Interviewer: The target is a bacterial bifunctional deaminase-reductase C-terminal domain-containing protein.

Target sequence: MTDASTGKVVVNRAMSLDGFIAGPGHTMDWIFEHITSATFPEVMAATGAMLIGRGTYEVGKRMSDENTDYDGGAQFVLTHRPPDEPDPNVTFLTCDIEEAVATARRAAGAKNLEILGADVAAQCLRRGLVDEILVYVLPVLLGDGVRFAPPGLDRIDLEPFSNVQSGGVTMLRFHVRK

Starting binder: MTEEEREREERFERGARRLLERLKEEKARLRRMLARGEGDEEDIRMRLGFTPRSFLWALLRFYPYD

Folding the sequences together gives this model.
Amino acid sequence: MTDASTGKVVVNRAMSLDGFIAGPGHTMDWIFEHITSATFPEVMAATGAMLIGRGTYEVGKRMSDENTDYDGGAQFVLTHRPPDEPDPNVTFLTCDIEEAVATARRAAGAKNLEILGADVAAQCLRRGLVDEILVYVLPVLLGDGVRFAPPGLDRIDLEPFSNVQSGGVTMLRFHVRK
Amino acid sequence: MTEEEREREERFERGARRLLERLKEEKARLRRMLARGEGDEEDIRMRLGFTPRSFLWALLRFYPYD
Repeated sequence: MTDASTGKVVVNRAMSLDGFIAGPGHTMDWIFEHITSATFPEVMAATGAMLIGRGTYEVGKRMSDENTDYDGGAQFVLTHRPPDEPDPNVTFLTCDIEEAVATARRAAGAKNLEILGADVAAQCLRRGLVDEILVYVLPVLLGDGVRFAPPGLDRIDLEPFSNVQSGGVTMLRFHVRK
Repeated sequence: MTEEEREREERFERGARRLLERLKEEKARLRRMLARGEGDEEDIRMRLGFTPRSFLWALLRFYPYD
């Protein structure tokens, strides 16, 4: 049952203990090794919409089987160049990030809007559009890679409200203080 | 698209497909446990309730580019 109050705009990432979401050479095995059938059910049940970058959309389309539909909520793709052919599972948005979030948030209703894509998430963080951060902290130090926090991000204060350890993964949830 | 960009996408895709194969094996094991009355039935049924396709789209939350 979703909360009757407005759902949240959420950034959800896996990251190394030292703050990277991808390692040198773009390896992702250090994340995939820790994912099980238990990893996503709670997050998926809480999600009513996703706002996705174009590259993330294309990767997902290439990996989907024929006739694969996403059943976890409305999908919005932010792009200046929507494809000529429609995709019945997706709404393409060509507006700015604030309008895109407002539109996708409305579709999520009482459930959460998830922001997918590091660049889209960075824009949302810089603009103060994120309500919650959920991170899965993996038991690894990478030393280099793609950072969770984009360079030059102004300080953002967080309030922790959940921490759960499962199978070597520490799941942390924070409210973003406005 | 540059060669580096193509390689990083292919690497993510390859890892994700390998994970999906591991998930199939895990689900087969969970089904056998359920049939034998082993483990926490409610937890097992929750884990079995999501398809590999839904799991794939959930993984994209972790795609680190764009």

Every structure and outcome here comes from computational prediction rather than measurement.

What does F12M+L60S do to the binder?

Designer: It is predicted to be harmful. In the starting binder, F12 on helix 1 rests against target M28, F32 and V59, while L60 on helix 3 meets target T56, V59 and G60. The mutant cannot be placed reliably, so its contacts are unknown. Losing a ring and making a leucine polar probably weakens the hydrophobic packing.

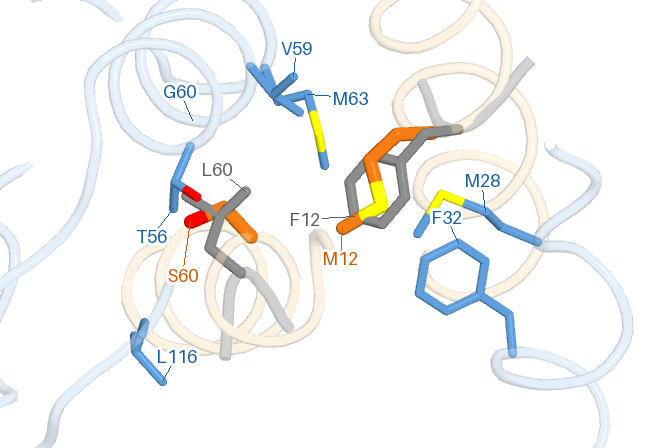
F12M+L60S near target M28, F32, T56 and V59, with old side chains gray, new ones orange and target residues blue. In every panel, a dashed line is a polar contact in that particular model; a bond that most other predictions lack is treated as absent in the text.

Interviewer: How does W57R compare with the start?

Designer: This mutation is predicted to be helpful, and gives the new running best. On binder helix 3, tryptophan lies against target G60 and Y70. Arginine keeps target Y70, reaches M50 and G72, and hydrogen bonds to the G73 backbone. A flexible chain with a polar tip seems to suit this spot, though contacts also shift elsewhere.

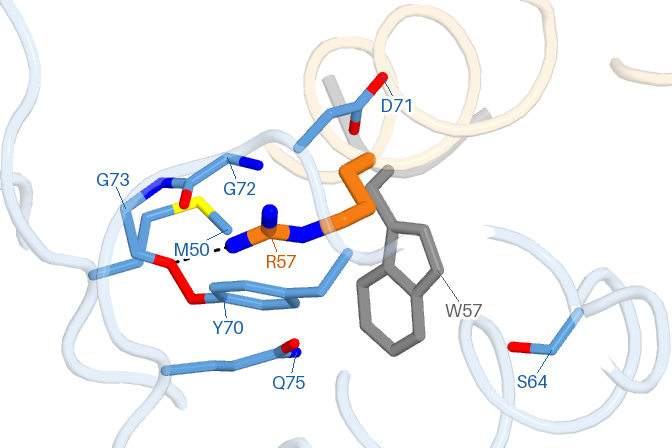
W57R beside target M50, Y70, G72 and G73.

Interviewer: What about adding R11E+F50L?

Designer: The pair is predicted to be helpful and joins W57R in the running best. On binder helix 1, R11 hydrogen bonds to the backbone of target G25 and H26, whereas glutamate simply rests against H26. In the binder's loop, F50 touches target S37 and M44, and leucine keeps only M44. These contacts don't explain the gain, and neither mutation can take the credit alone.

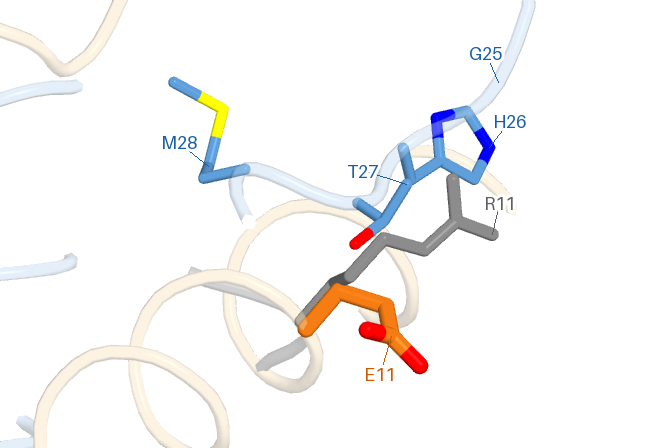
R11E beside target G25, H26, T27 and M28.

Interviewer: And E7D+R47P?

Designer: That is predicted to be very harmful. Binder position 7 only grazes target H26 with either acid. On binder helix 2, R47 hydrogen bonds to target S37 and lies against A38; proline merely touches S37, and binder E26 also loses its bonds to that serine. Proline lacks the backbone hydrogen a helix uses, so it may distort this region.

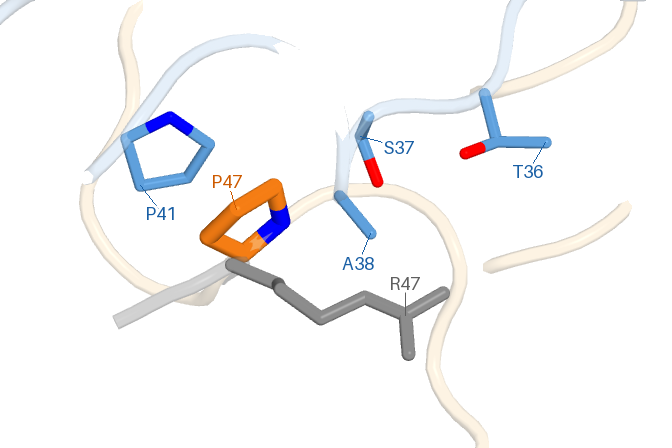
R47P near target T36, S37, A38 and P41.

Interviewer: How does R18Y+L19I fare?

Designer: These helix 1 mutations are predicted to be harmful. Binder R18 forms a salt bridge with target D29, while tyrosine only brushes target F32. Binder position 19 meets target F32 and I35 as either leucine or isoleucine. The lost charge pair is the likelier cause, although this mutant doesn't isolate it.

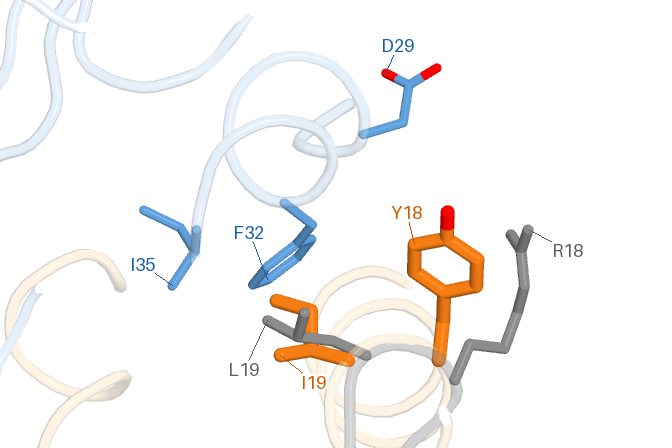
R18Y+L19I with target D29, F32 and I35.

Interviewer: What happens with E10R+A16V?

Designer: The prediction is that it is harmful. On binder helix 1, E10 skims target R62, and arginine finds no stable partner. Valine at binder position 16 presses more closely than alanine on target F32 and M63, but binder R17 loses its hydrogen bond to the target M63 backbone. Added bulk may nudge the helix, or the two positive charges may repel.

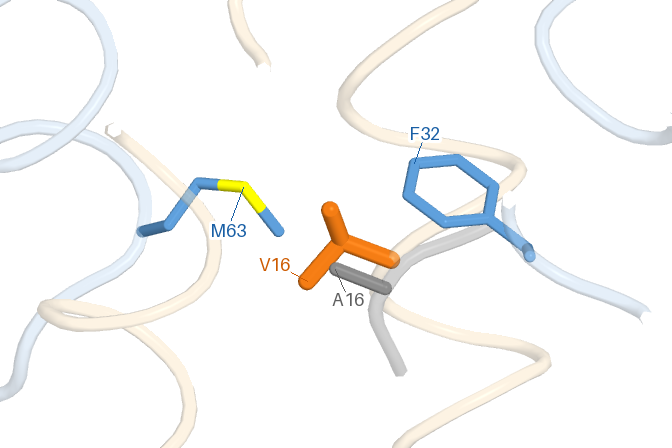
A16V beside target F32 and M63.

Interviewer: What does F12E+R57L do?

Designer: It is predicted to be severely harmful, and no dependable bound arrangement emerges. In the running best, F12 sits among target M28, F32, V59 and M63, while binder R57 touches target Y70 and hydrogen bonds to Q75. Burying glutamate in that oily patch would probably be costly, and leucine's side chain cannot supply the hydrogen bond.

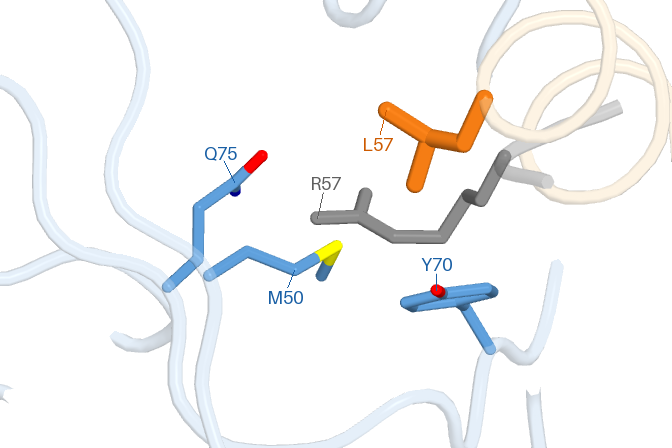
R57L near target M50, Y70 and Q75.

Interviewer: How about F62Y+Y63S?

Designer: Together they are predicted to be very harmful. Binder F62, ending helix 3, fits among target R13, A14, I31, I35, F40 and Y136. Tyrosine keeps those neighbours but brings a hydroxyl into a largely nonpolar pocket. Serine at binder position 63 retains the backbone hydrogen bond to target R13, yet loses the ring's packing against target G55, T56 and V59. Either change could account for the drop.

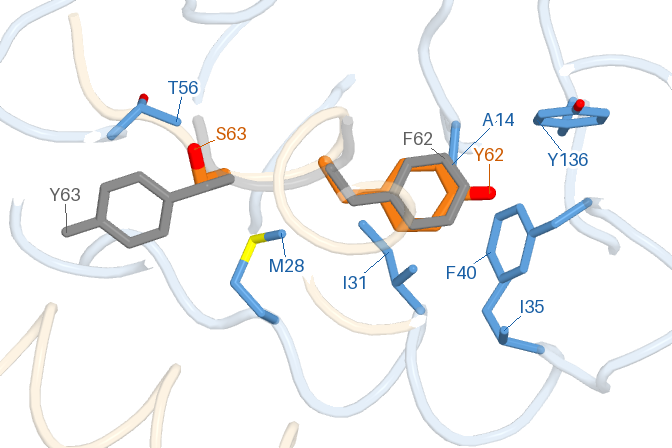
F62Y+Y63S among target A14, I31, I35, F40, T56 and Y136.

Interviewer: And F12V+L56W?

Designer: This mutant is predicted to be strongly harmful. Valine at binder position 12 still reaches target M28, but falls short of F32, V59 and M63. On binder helix 3, tryptophan leans on target M63, which L56 only grazes. Every mutant replacing binder F12 does worse, which suggests the ring matters, though each carries a second mutation.

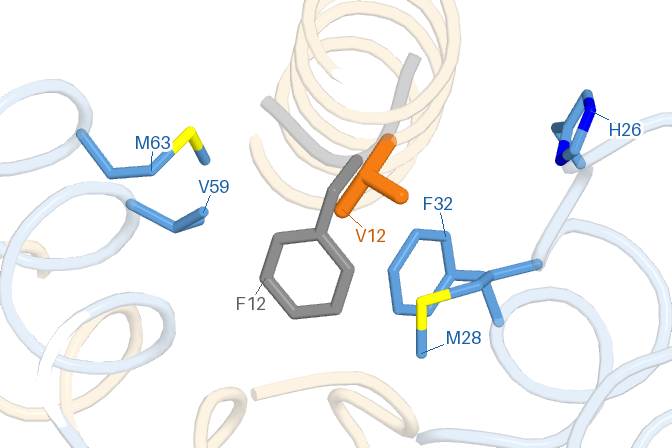
F12V with target M28, F32, V59 and M63.

Interviewer: What comes of L59A+F62D?

Designer: The combination is predicted to be highly harmful. Binder L59 spans target F32 and F40, while alanine reaches only F32. Aspartate at binder position 62 makes hydrogen bonds to target R13 and A14, but gives up I35, F40 and Y136. The new bonds apparently cannot repay the lost packing and the cost of drawing a charge out of water.

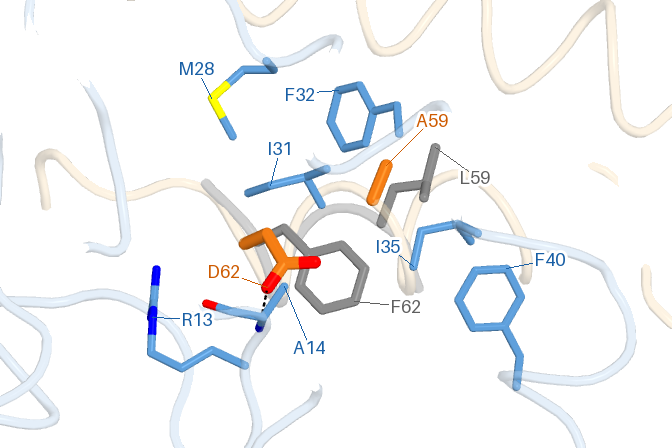
L59A+F62D among target R13, A14, F32, I35 and F40.

Interviewer: How does A58Y+Y65M turn out?

Designer: It is predicted to be harmful. On binder helix 3, A58 touches target F40, and tyrosine adds M44. In the binder's tail, Y65 lies on target A22; methionine instead meets target H26 and forms a backbone hydrogen bond with A118. Binder E9 meanwhile loses its salt bridge to target R62. The local gains don't explain the outcome, but the binder may sit differently overall.

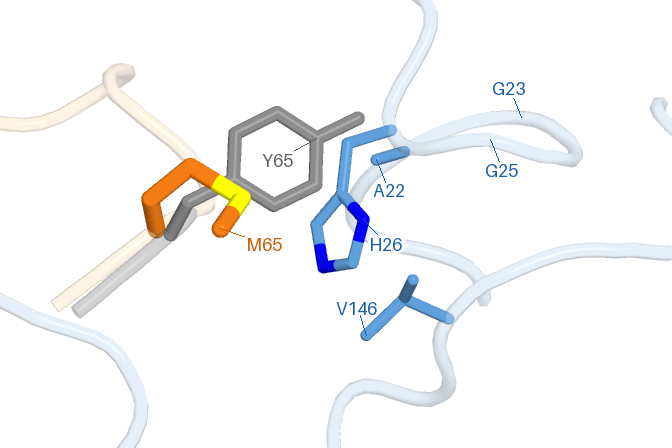
Y65M near target A22, H26 and V146.

Interviewer: What about E9F+R53K?

Designer: Harmful is the prediction here. On binder helix 1, phenylalanine lies against target V59, R62 and M63 but cannot replace E9's salt bridge to target R62. On binder helix 3, R53 hydrogen bonds to target T68, whereas lysine only skims target E66 and D69. Losing these polar links plausibly outweighs the added packing.

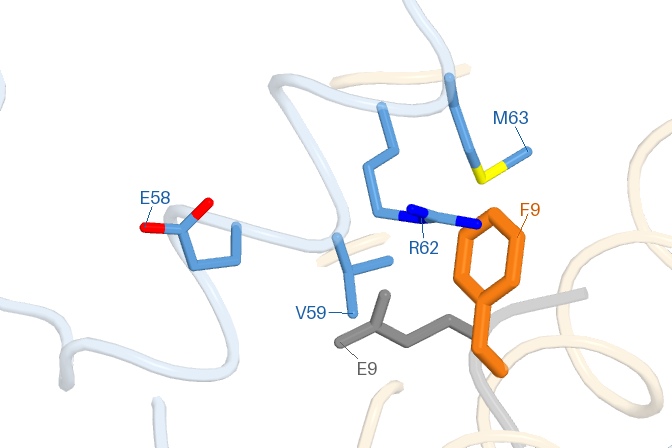
E9F beside target V59, R62 and M63.

Interviewer: And S54G on its own?

Designer: It is predicted to be harmless, leaving things about level, so the running best keeps serine. Binder S54, on helix 3, hydrogen bonds to target D71, while glycine just brushes target M44. That bond appears dispensable, perhaps because water satisfies the aspartate about as well.

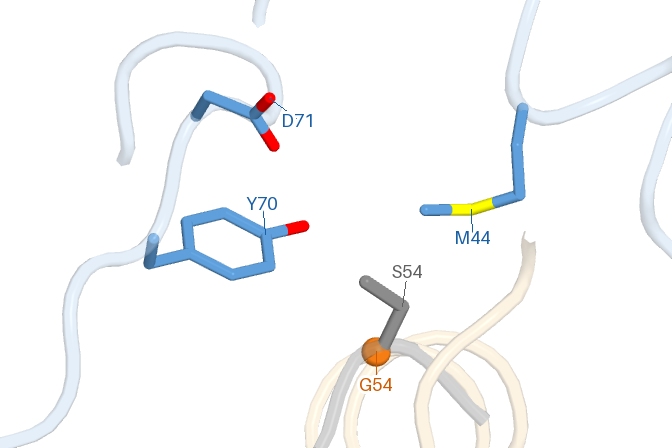
S54G near target M44, Y70 and D71.

Interviewer: What is the effect of E9Y+A16M?

Designer: The pair is predicted to be harmful. Tyrosine at binder position 9 touches target G55, E58 and R62, without the salt bridge. Methionine at binder position 16 settles against target F32 and M63, while binder F12 and R17 lose their contacts with that M63. Both aromatic replacements of E9 and both enlargements of A16 occur in poorer mutants, suggesting the binder benefits from an acid at 9 and a small residue at 16.

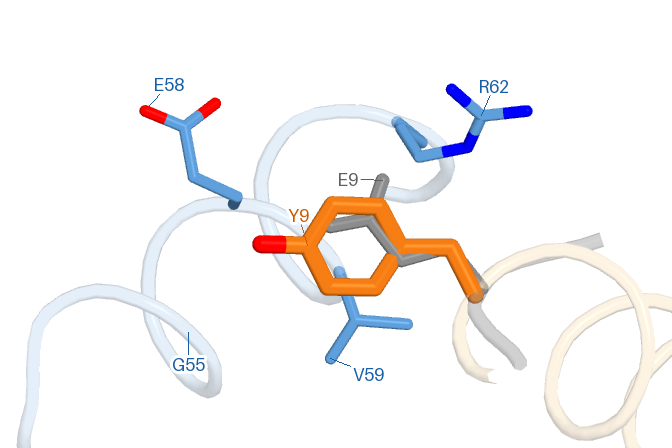
E9Y with target G55, E58, V59 and R62.

Interviewer: How does L19A+L50I do?

Designer: It is predicted to be helpful and becomes the running best. Alanine at binder position 19 keeps target F32 but releases I35, which binder L59 now touches. In the binder's loop, isoleucine keeps leucine's contact with target M44 and adds F40. Binder A16 also closes in on target F32. The surfaces may nest better, though the two mutations' shares can't be separated.

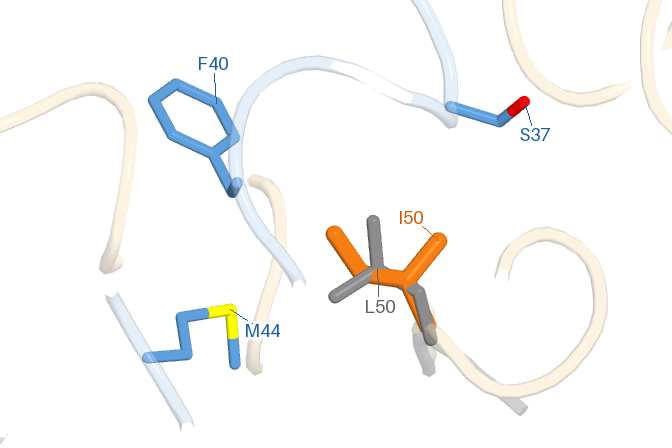
L50I beside target S37, F40 and M44.

Interviewer: Which design is best overall?

Designer: The one carrying R11E+L19A+F50I+W57R relative to the start. It is predicted to be far better than the starting binder, with a confidently modelled interface.

Its sequence: MTEEEREREEEFERGARRALERLKEEKARLRRMLARGEGDEEDIRMRLGITPRSFLRALLRFYPYD

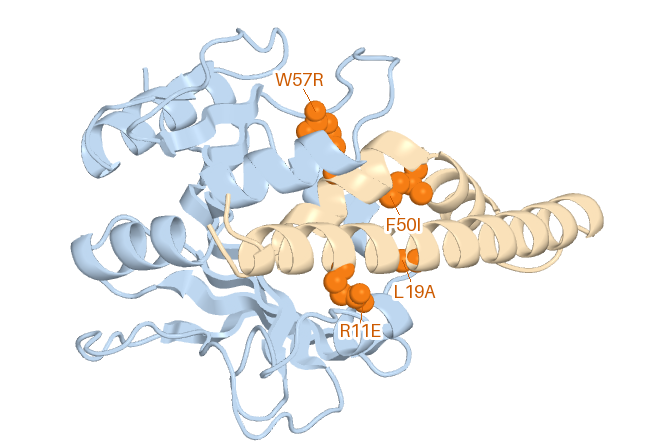
The final complex, with the target pale blue, the binder pale orange and the side chains of R11E+L19A+F50I+W57R as orange spheres.

Interviewer: So what does this target want from a binder?

Designer: The predictions favor a hydrophobic core, although most of the evidence comes from paired mutations. Binder F12 covers target M28, F32, V59 and M63, and binder F62 fills the pocket lined by target I31, I35, F40 and Y136. The binder's L59, L60 and Y63 extend that surface, with I50 against target F40 and M44, and small alanines fit at binder positions 16 and 19.

Around the core, they favor polar partners: binder E9 for target R62, binder R18 for target D29, and binder E26 and R47 for target S37. Arginine at binder position 57, beside target Y70 and Q75, is the only gain traced to a single mutation, while binder position 54 tolerates glycine.

They disfavor shrinking the core side chains or making them polar, putting proline at binder position 47, enlarging position 16, and trading salt bridges for aromatic rings.